Side-chain changes in an antibody Fv designed against YwpF

The target is the YwpF protein from Bacillaceae: MKTFKIAGFYLAEQDEPQEIELLDGLIINREDDKRSWLIELFVHPKYEELFRELEKREDELKVQVLITHPNNDPALFSARVRELNTLEDGTSVLLEGRLRQMRNEYAKQVLSDLVGKGLSGENLVNTFNTHLKQRKNAPSPSVKET

The starting binder is an antibody Fv: VH: QVQLQESGPGLVKPSETLSLTCTVSGFSRKYAFDHWVRQAPGKGLEWLGVIDNDGTTSYNTPFTSRLTISVDTSKNQFSLKLSSVTAADTAVYYCARWDGLLSDHWGQGTLVTVSS VL: EIVLTQSPDFQSVTPKEKVTITCRASQSVDSLLHWYQQKPDQSPKLLIKHANKLMSGIPSRFSGSGSGTDFTLTINSLEAEDAATYYCQQIWSSLQTFGQGTKLEIK

Computed backbone of the complex, before any changes:
């Protein structure tokens, strides 16, 4: 079992990922037979209703996690909200999920989007590489200072 | 309010198995990590191991051959078995449930003495 | 195994003074380090998680700092009730470890 700090968290259900501002965050690779991960968020109370609605869903959420440092590539997870706990200073949200192919899935999504916009040849390759370096194409998170 | 209570024999003979149970009461979230920690008289804290809610364990290296941690979710209990004990295993044994970002909860500890 | 070495092992202190306790890890644990307080005949109590996050209900005179291998617990203006043994703990690895402890006593 390996434990990591979360530097950023995004809901990636739409083309424009929604940043969730964290008061704190912890992600745990359980290293179990199911290859499950626990994603624990501590968020401002303004997010409580959002996550209560997400808890009602029957399907898995697409989420992005910046693990350890805000400049790292996002890790993509398929996850479910498992628990919500209201506290005096915020809301604790626990998600359980599995890691999707982080770089391949993100890169595949960027490539697919650019091809859909009609890019080809050297222009496609250059634009693709630019998007991967910036990590700002949907569903990419924003870059943060350290 | 979450409370943890250790139970088991306070005296164990050398070469036998030390067996303790931690009972968790009050409201606690399902996804937590259950730990055993011990403290020999006048000494520091020694982490023994952890079990999660699906039964995945990690043990401190010196104990991997002697230690078993198990969970009974139906009774909201988790247990410690330490085989082949010696006087060096005399300690206060604590159970703990750590709820990740929320808080940690400790039992009050139970002294186990290994003596003939 | 990640070894945590605390300094000092023991300190006799005067109320209202600033106290600094250090914890050095044998390898980087990032910020995944906790600080506990233990009073005689009591269970350990979590003061600070993740190097610098003060737990709810803990007085603001306690603070933590550091990352990587070097960490500090500070008690700004010591009170008599702070006489206790203090432990650091790393949770970065599943093979968790505690420091050897630092005992604070009141003069």
């Amino acid at each position: 079992m390996k434990t990591f700090k979360i530097a950023g968290f995004y809901l990636a259900e739409q083309d424009e990922p929604q940043e969730i501002e964290l008061l704190d965050g912890l992600i745990i690779n359980r290293e179990d037979d199911k290859r499950s991960w626990l994603i624990e968020l501590f968020v401002h109370p303004k997010y409580e209703e959002l996550f209560r609605e997400l808890e009602k869903r029957e399907d898995e959420l697409k989420v992005q996690v910046l693990i350890t440092h805000p400049n790292n590539d996002p890790a993509l997870f398929s996850a479910r909200v498992r628990e919500l706990n209201t506290l005096e200073d915020g809301t604790s949200v626990l998600l359980e999920g599995r890691l999707r192919q982080m770089r391949n899935e993100y890169a595949k999504q960027v490539l697919s989007d650019l091809v859909g916009k009609g890019l080809s040849g050297e222009n496609l390759v250059n634009t693709f590489n630019t998007h991967l370096k910036q990590r700002k194409n949907a569903p990419s998170p924003s870059v943060k200072e350290t | 309010q979450v409370q943890l209570q250790e139970s088991g024999p306070g005296l164990v003979k050398p070469s036998e198995t030390l067996s303790l149970t931690c009972t968790v009461s009050g409201f606690s979230r399902k996804y937590a990590f259950d730990h055993w920690v011990r403290q020999a008289p006048g000494k520091g804290l020694e982490w023994l191991g952890v079990i999660d809610n699906d039964g995945t364990t990690s043990y401190n290296t010196p104990f991997t051959s002697r230690l078993t941690i198990s969970v009974d979710t139906s009774k909201n209990q988790f247990s410690l078995k330490l085989s082949s004990v010696t006087a060096a295993d005399t300690a206060v044994y604590y159970c703990a449930r750590w709820d990740g970002l929320l808080s940690d909860h400790w039992g009050q500890g139970t002294l186990v003495t290994v003596s003939s | 195994e990640i070894v945590l070495t605390q300094s000092p092992d023991f300190q006799s202190v005067t109320p209202k003074e600033k106290v600094t306790i250090t914890c050095r890890a044998s390898q980087s644990v990032d910020s995944l380090l906790h600080w506990y307080q233990q009073k005689p005949d009591q269970s350990p109590k979590l003061l600070i998680k993740h190097a610098n996050k003060l737990m709810s209900g803990i007085p603001s005179r306690f603070s933590g700092s550091g990352s990587g291998t070097d960490f500090t617990l500070t008690i700004n203006s010591l009170e008599a009730e702070d006489a206790a043994t203090y432990y650091c703990q790393q949770i970065w690895s599943s093979l968790q470890t505690f420091g050897q402890g630092t005992k604070l006593e009141i003069k």

The site consists mostly of strands, with a few loop residues. It mixes hydrophobic side chains (Leu26, Ile28, Leu38, Leu94) with acidic ones (Asp24, Glu40, Glu83) and basic ones (Arg30, Arg82), and includes the target's N-terminal stretch, Met1 to Lys5.

Binder residues carry a VH or VL prefix and are numbered sequentially along each chain, not by an antibody scheme. Residues without a prefix belong to the target. All structures and binding outcomes here come from computation, not experiment. Each trial changes the parent sequence, meaning the best design so far.

1. What does isoleucine in place of VL Leu32 do? This CDR-L1 leucine rests against Thr3 and Lys5. Result: The change is computed to be favorable and joins the parent sequence. Isoleucine keeps those contacts and adds Phe4. It branches closer to the backbone, a shape that may fit the target's N-terminal strand more snugly.

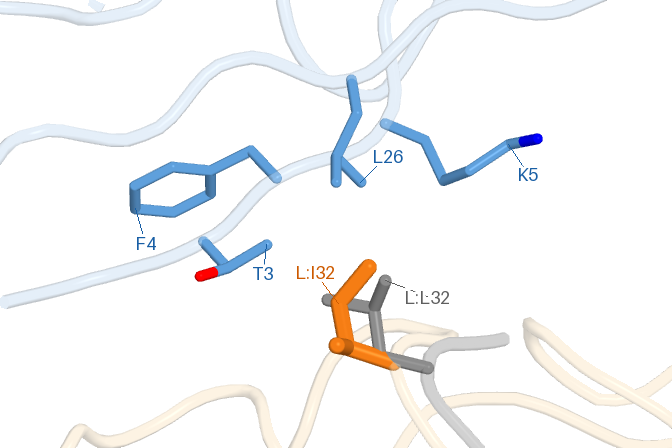
Isoleucine (orange) in place of VL Leu32 (gray), with the target's Thr3, Phe4, Lys5 and Leu26 in blue. Each close-up shows one of several predicted models, with close polar atoms joined by dashes; a bond that most other predictions lack is treated as absent in the text.

2. How does isoleucine in place of VH Thr56 fare? The threonine, in CDR-H2, has no lasting contact with the target. Result: The variant ranks higher and is carried forward. Isoleucine only grazes Arg30 and Asp32. Elsewhere, salt bridges form from VH Asp54 to Arg82 and from VL Lys53 to Asp24, although VH Asp54 also nears the like-charged Glu96 and VH Arg29 loses a salt bridge to Glu83. The benefit may therefore be largely indirect.

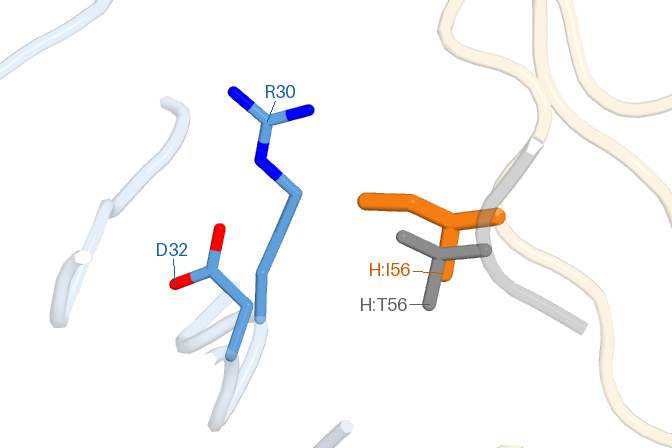
Isoleucine in place of VH Thr56, with Arg30 and Asp32.

3. What happens with phenylalanine in place of VH Tyr31? This CDR-H1 tyrosine lies against Leu38, Arg82 and Leu94, and its backbone hydrogen-bonds to Glu83. Result: The change is predicted to be tolerated, with about the same rank, and the parent sequence keeps tyrosine. Phenylalanine makes the same contacts, while VH Asp54 settles against Arg30. The hydroxyl appears to contribute little here.

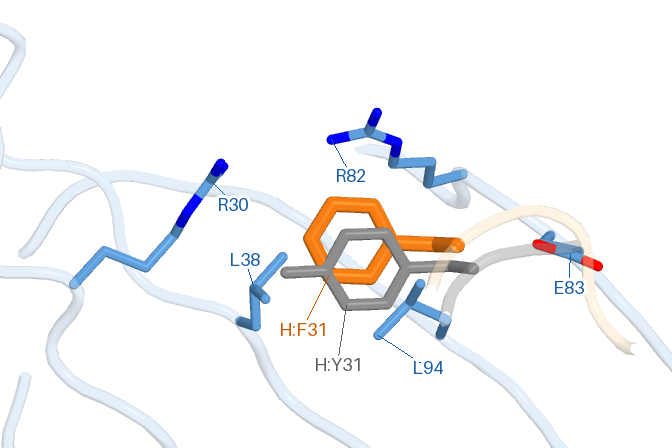
Phenylalanine in place of VH Tyr31, with Leu38, Arg82, Glu83 and Leu94.

4. What about serine in place of VH Asp54? The CDR-H2 aspartate forms salt bridges with Arg30 and Arg82 but sits near the acidic Glu96. Result: Serine scores below the parent sequence and is dropped. A hydrogen bond to Arg30 replaces the salt bridges, and VH Tyr31 loses its backbone bond to Glu83. Attraction to the arginines seems to outweigh any repulsion from Glu96.

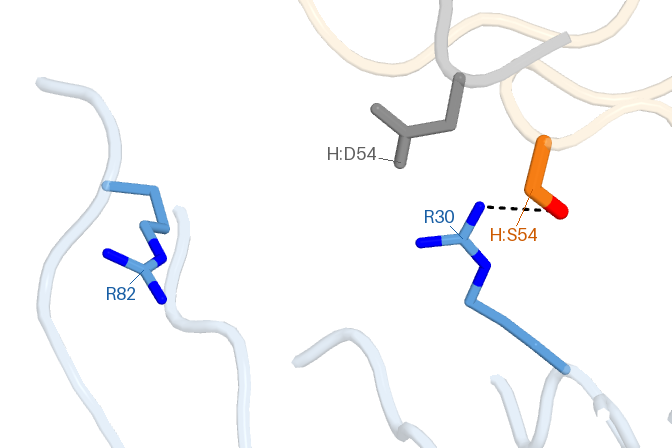
Serine in place of VH Asp54, with Arg30 and Arg82.

5. How does the interface respond to phenylalanine in place of VH Leu101? This CDR-H3 leucine nestles among Asp24, Gly25, Leu26, Glu40 and Leu41, with a hydrogen bond from its backbone to Glu40. Result: The change is computed to be unfavorable, so leucine stays. The ring reaches Phe42, but the backbone bond disappears, as does the salt bridge from VL Lys53 to Asp24. VL His50 trades contact with Lys5 for a hydrogen bond to Asp24. The extra bulk probably nudges nearby parts of the interface out of position.

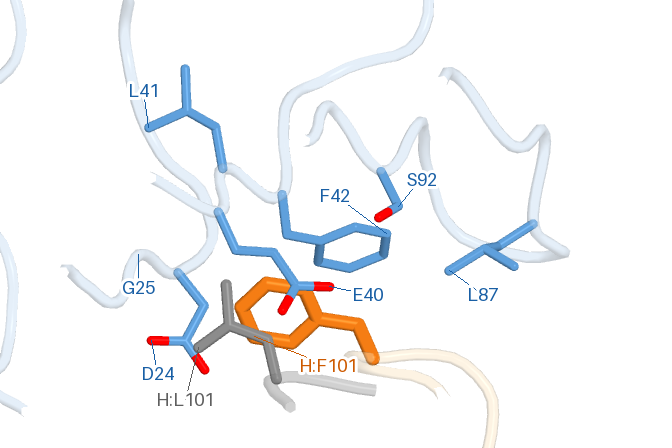
Phenylalanine in place of VH Leu101, with Asp24, Gly25, Glu40, Leu41 and Phe42.

6. What follows from tryptophan in place of VH Arg29? The arginine, in CDR-H1, makes a salt bridge with Glu40 and leans on Glu83. Result: The variant ranks lower and is set aside. Tryptophan gives up those contacts and lies against Ser92. A large neutral ring is likely a poor substitute for a positive charge beside these glutamates.

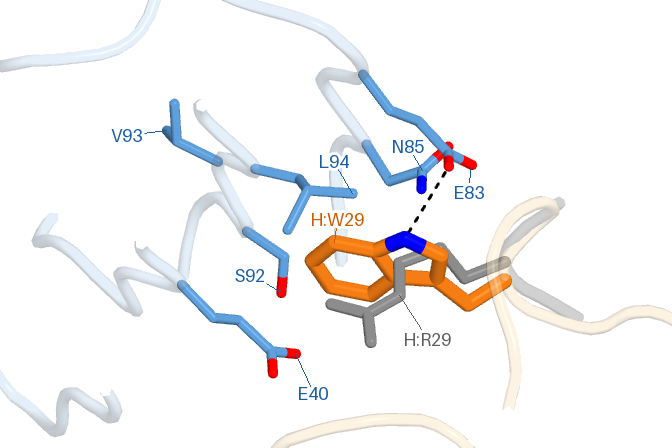
Tryptophan in place of VH Arg29, with Glu40, Glu83, Asn85 and Ser92.

7. How does asparagine in place of VH Arg29 compare? Here a short polar side chain replaces the arginine that meets Glu40 and Glu83. Result: The design scores far below the parent sequence, which stands. Asparagine hydrogen-bonds to Asn85, but the Glu40 salt bridge is gone, and so is the one between VL Lys53 and Asp24. That further loss may help explain the size of the drop.

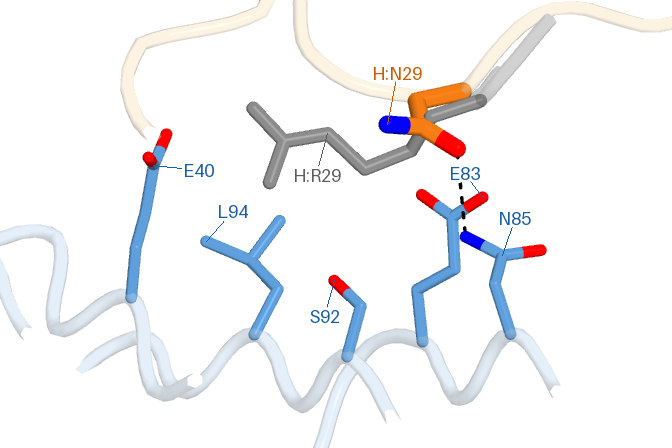
Asparagine in place of VH Arg29, with Glu40, Glu83 and Asn85.

8. And alanine in place of VH Arg29? This puts a methyl group where arginine reaches toward Glu40 and Glu83. Result: The change is predicted to be damaging and is not kept. Alanine merely brushes Glu83 and Asn85. Large, polar and small replacements all lose the Glu40 salt bridge, which points to arginine's charge and reach as the useful features.

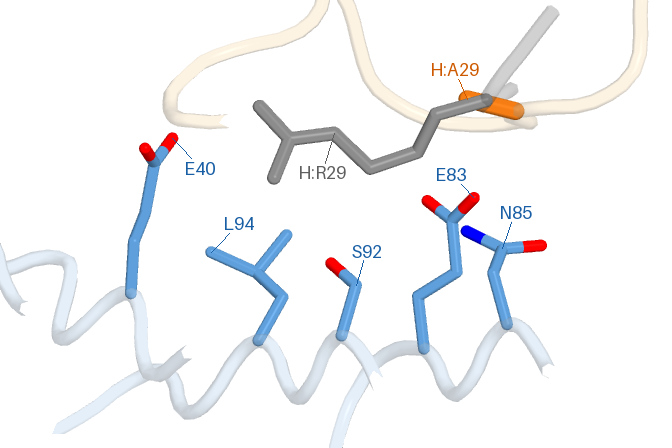
Alanine in place of VH Arg29, with Glu40, Glu83 and Asn85.

9. What does phenylalanine in place of VL Trp92 do? The CDR-L3 tryptophan touches Lys2 and shares a backbone-to-backbone hydrogen bond with Thr3. Result: The variant ranks about level, leaving the parent sequence unchanged. Phenylalanine preserves those contacts and adds Phe4, while VH Asp54 comes to rest on Arg30. A smaller ring apparently suffices, though the added packing brings no clear gain.

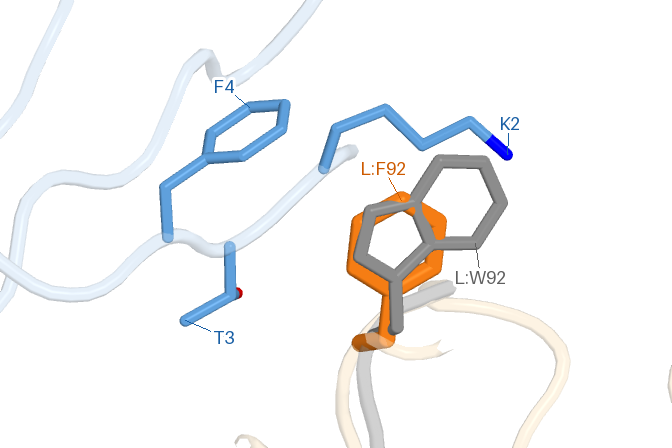
Phenylalanine in place of VL Trp92, with Lys2, Thr3 and Phe4.

10. How does valine in place of VH Leu101 fare? Leucine contacts Asp24 through Leu26, Glu40 and Leu41, and its backbone bonds to Glu40. Result: Valine is predicted to be tolerated, scoring about the same, so leucine remains. The Leu41 contact goes, but the others survive, including the backbone bond, and VH Arg29 now touches Asn85. This spot seems to accept a smaller aliphatic side chain more readily than a bulky ring.

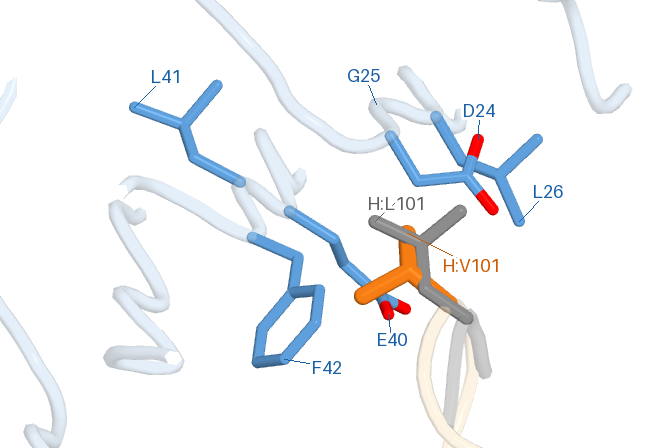
Valine in place of VH Leu101, with Asp24, Gly25, Leu26, Glu40 and Leu41.

11. What happens with arginine in place of VH Tyr31? The tyrosine covers Leu38, Arg82 and Leu94 and bonds to Glu83 through its backbone. Result: Arginine is computed to be unfavorable, and tyrosine stays. The new residue still meets the leucines but loses Arg82 and the Glu83 bond. VH Arg29 gains a hydrogen bond to Ser92, while VH Asp54 loses its salt bridge to Arg82. The added positive charge plausibly repels Arg82, which neither aromatic ring would do.

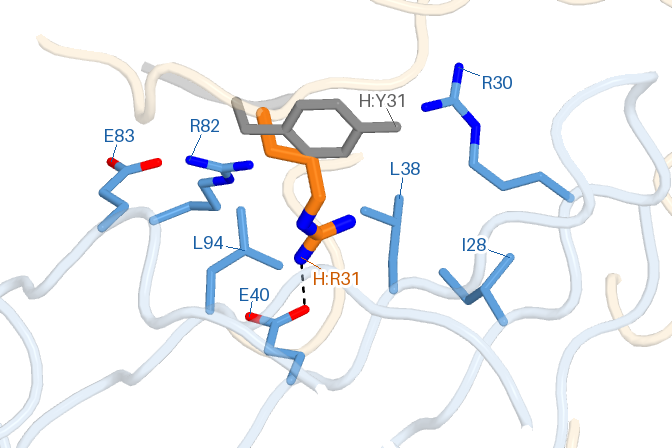
Arginine in place of VH Tyr31, with Leu38, Arg82, Glu83 and Leu94.

12. What about histidine in place of VL Trp92? Tryptophan rests on Lys2 and pairs its backbone with that of Thr3. Result: The change is predicted to be advantageous and enters the parent sequence. Histidine keeps the backbone pairing, exchanges Lys2 for Phe4, and adds a hydrogen bond to the Thr3 backbone. Elsewhere, VH Leu101 reaches Phe42 and VH Arg29 slips off Glu83. Since phenylalanine also touches Phe4 without a gain, the new hydrogen bond is the likelier explanation.

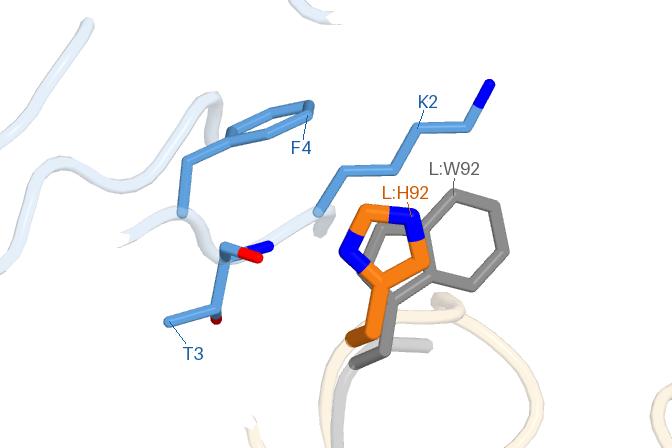
Histidine in place of VL Trp92, with Lys2, Thr3 and Phe4.

13. How does isoleucine in place of VL His92 compare? Histidine sits against Phe4 and engages the Thr3 backbone through its own backbone and side chain. Result: The variant ranks lower, so histidine is retained. Isoleucine keeps only the backbone pairing, and VL Asp30 loses its hold on Thr68 and the Lys5 backbone. A branched, nonpolar side chain cannot supply histidine's hydrogen bond and may fit less well than a flat ring.

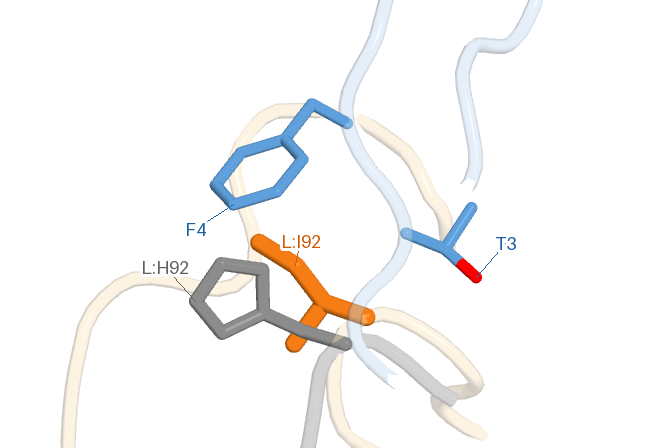
Isoleucine in place of VL His92, with Thr3 and Phe4.

14. What does threonine in place of VH Asn53 do? This CDR-H2 asparagine hydrogen-bonds to Arg30 in the starting design but has no persistent target contact in the parent sequence. Result: Threonine scores above the parent sequence and is kept. It makes no stable target contact either, although VH Trp98 now meets Leu26 and the VL Ile91 backbone bonds to Thr3. An effect on loop shape is possible, but the residue's own contacts do not explain the gain.

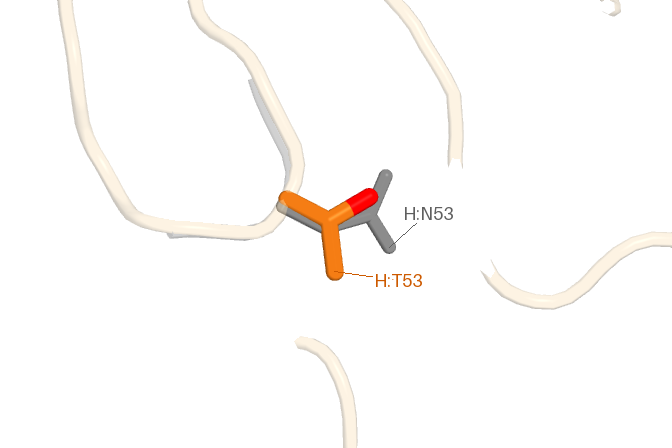
Threonine in place of VH Asn53, with no target residue near enough to show.

The best design overall combines VH Thr53, VH Ile56, VL Ile32 and VL His92. It ranks far higher than the start, and its interface is predicted with confidence.

Its sequence is: VH: QVQLQESGPGLVKPSETLSLTCTVSGFSRKYAFDHWVRQAPGKGLEWLGVIDTDGITSYNTPFTSRLTISVDTSKNQFSLKLSSVTAADTAVYYCARWDGLLSDHWGQGTLVTVSS VL: EIVLTQSPDFQSVTPKEKVTITCRASQSVDSILHWYQQKPDQSPKLLIKHANKLMSGIPSRFSGSGSGTDFTLTINSLEAEDAATYYCQQIHSSLQTFGQGTKLEIK

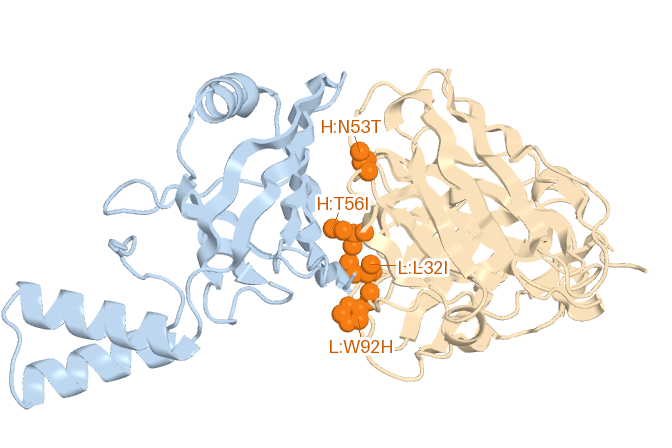
The final complex, with the target in pale blue, the binder in pale orange and the side chains that differ from the start as orange spheres.

What does YwpF want from a binder? The predictions favor matched charges: a long, positive side chain at VH 29 for Glu40, and an acidic one at VH 54 for Arg30 and Arg82. They also favor an aromatic ring at VH 31, over Leu38, Arg82 and Leu94, and a modest aliphatic residue, leucine or valine, at VH 101 beside Gly25 and Leu26.

Along the target's N-terminal strand, the modelled preference is for isoleucine at VL 32 and for histidine at VL 92, whose ring can both pack and hydrogen-bond. Isoleucine at VH 56 and threonine at VH 53 also help, perhaps indirectly, though in the final model VH Ile56 lies against Met1, Arg30 and Asp32. The predictions argue against removing the charge at VH 29 or VH 54, and against arginine at VH 31, a bulky ring at VH 101 or isoleucine at VL 92.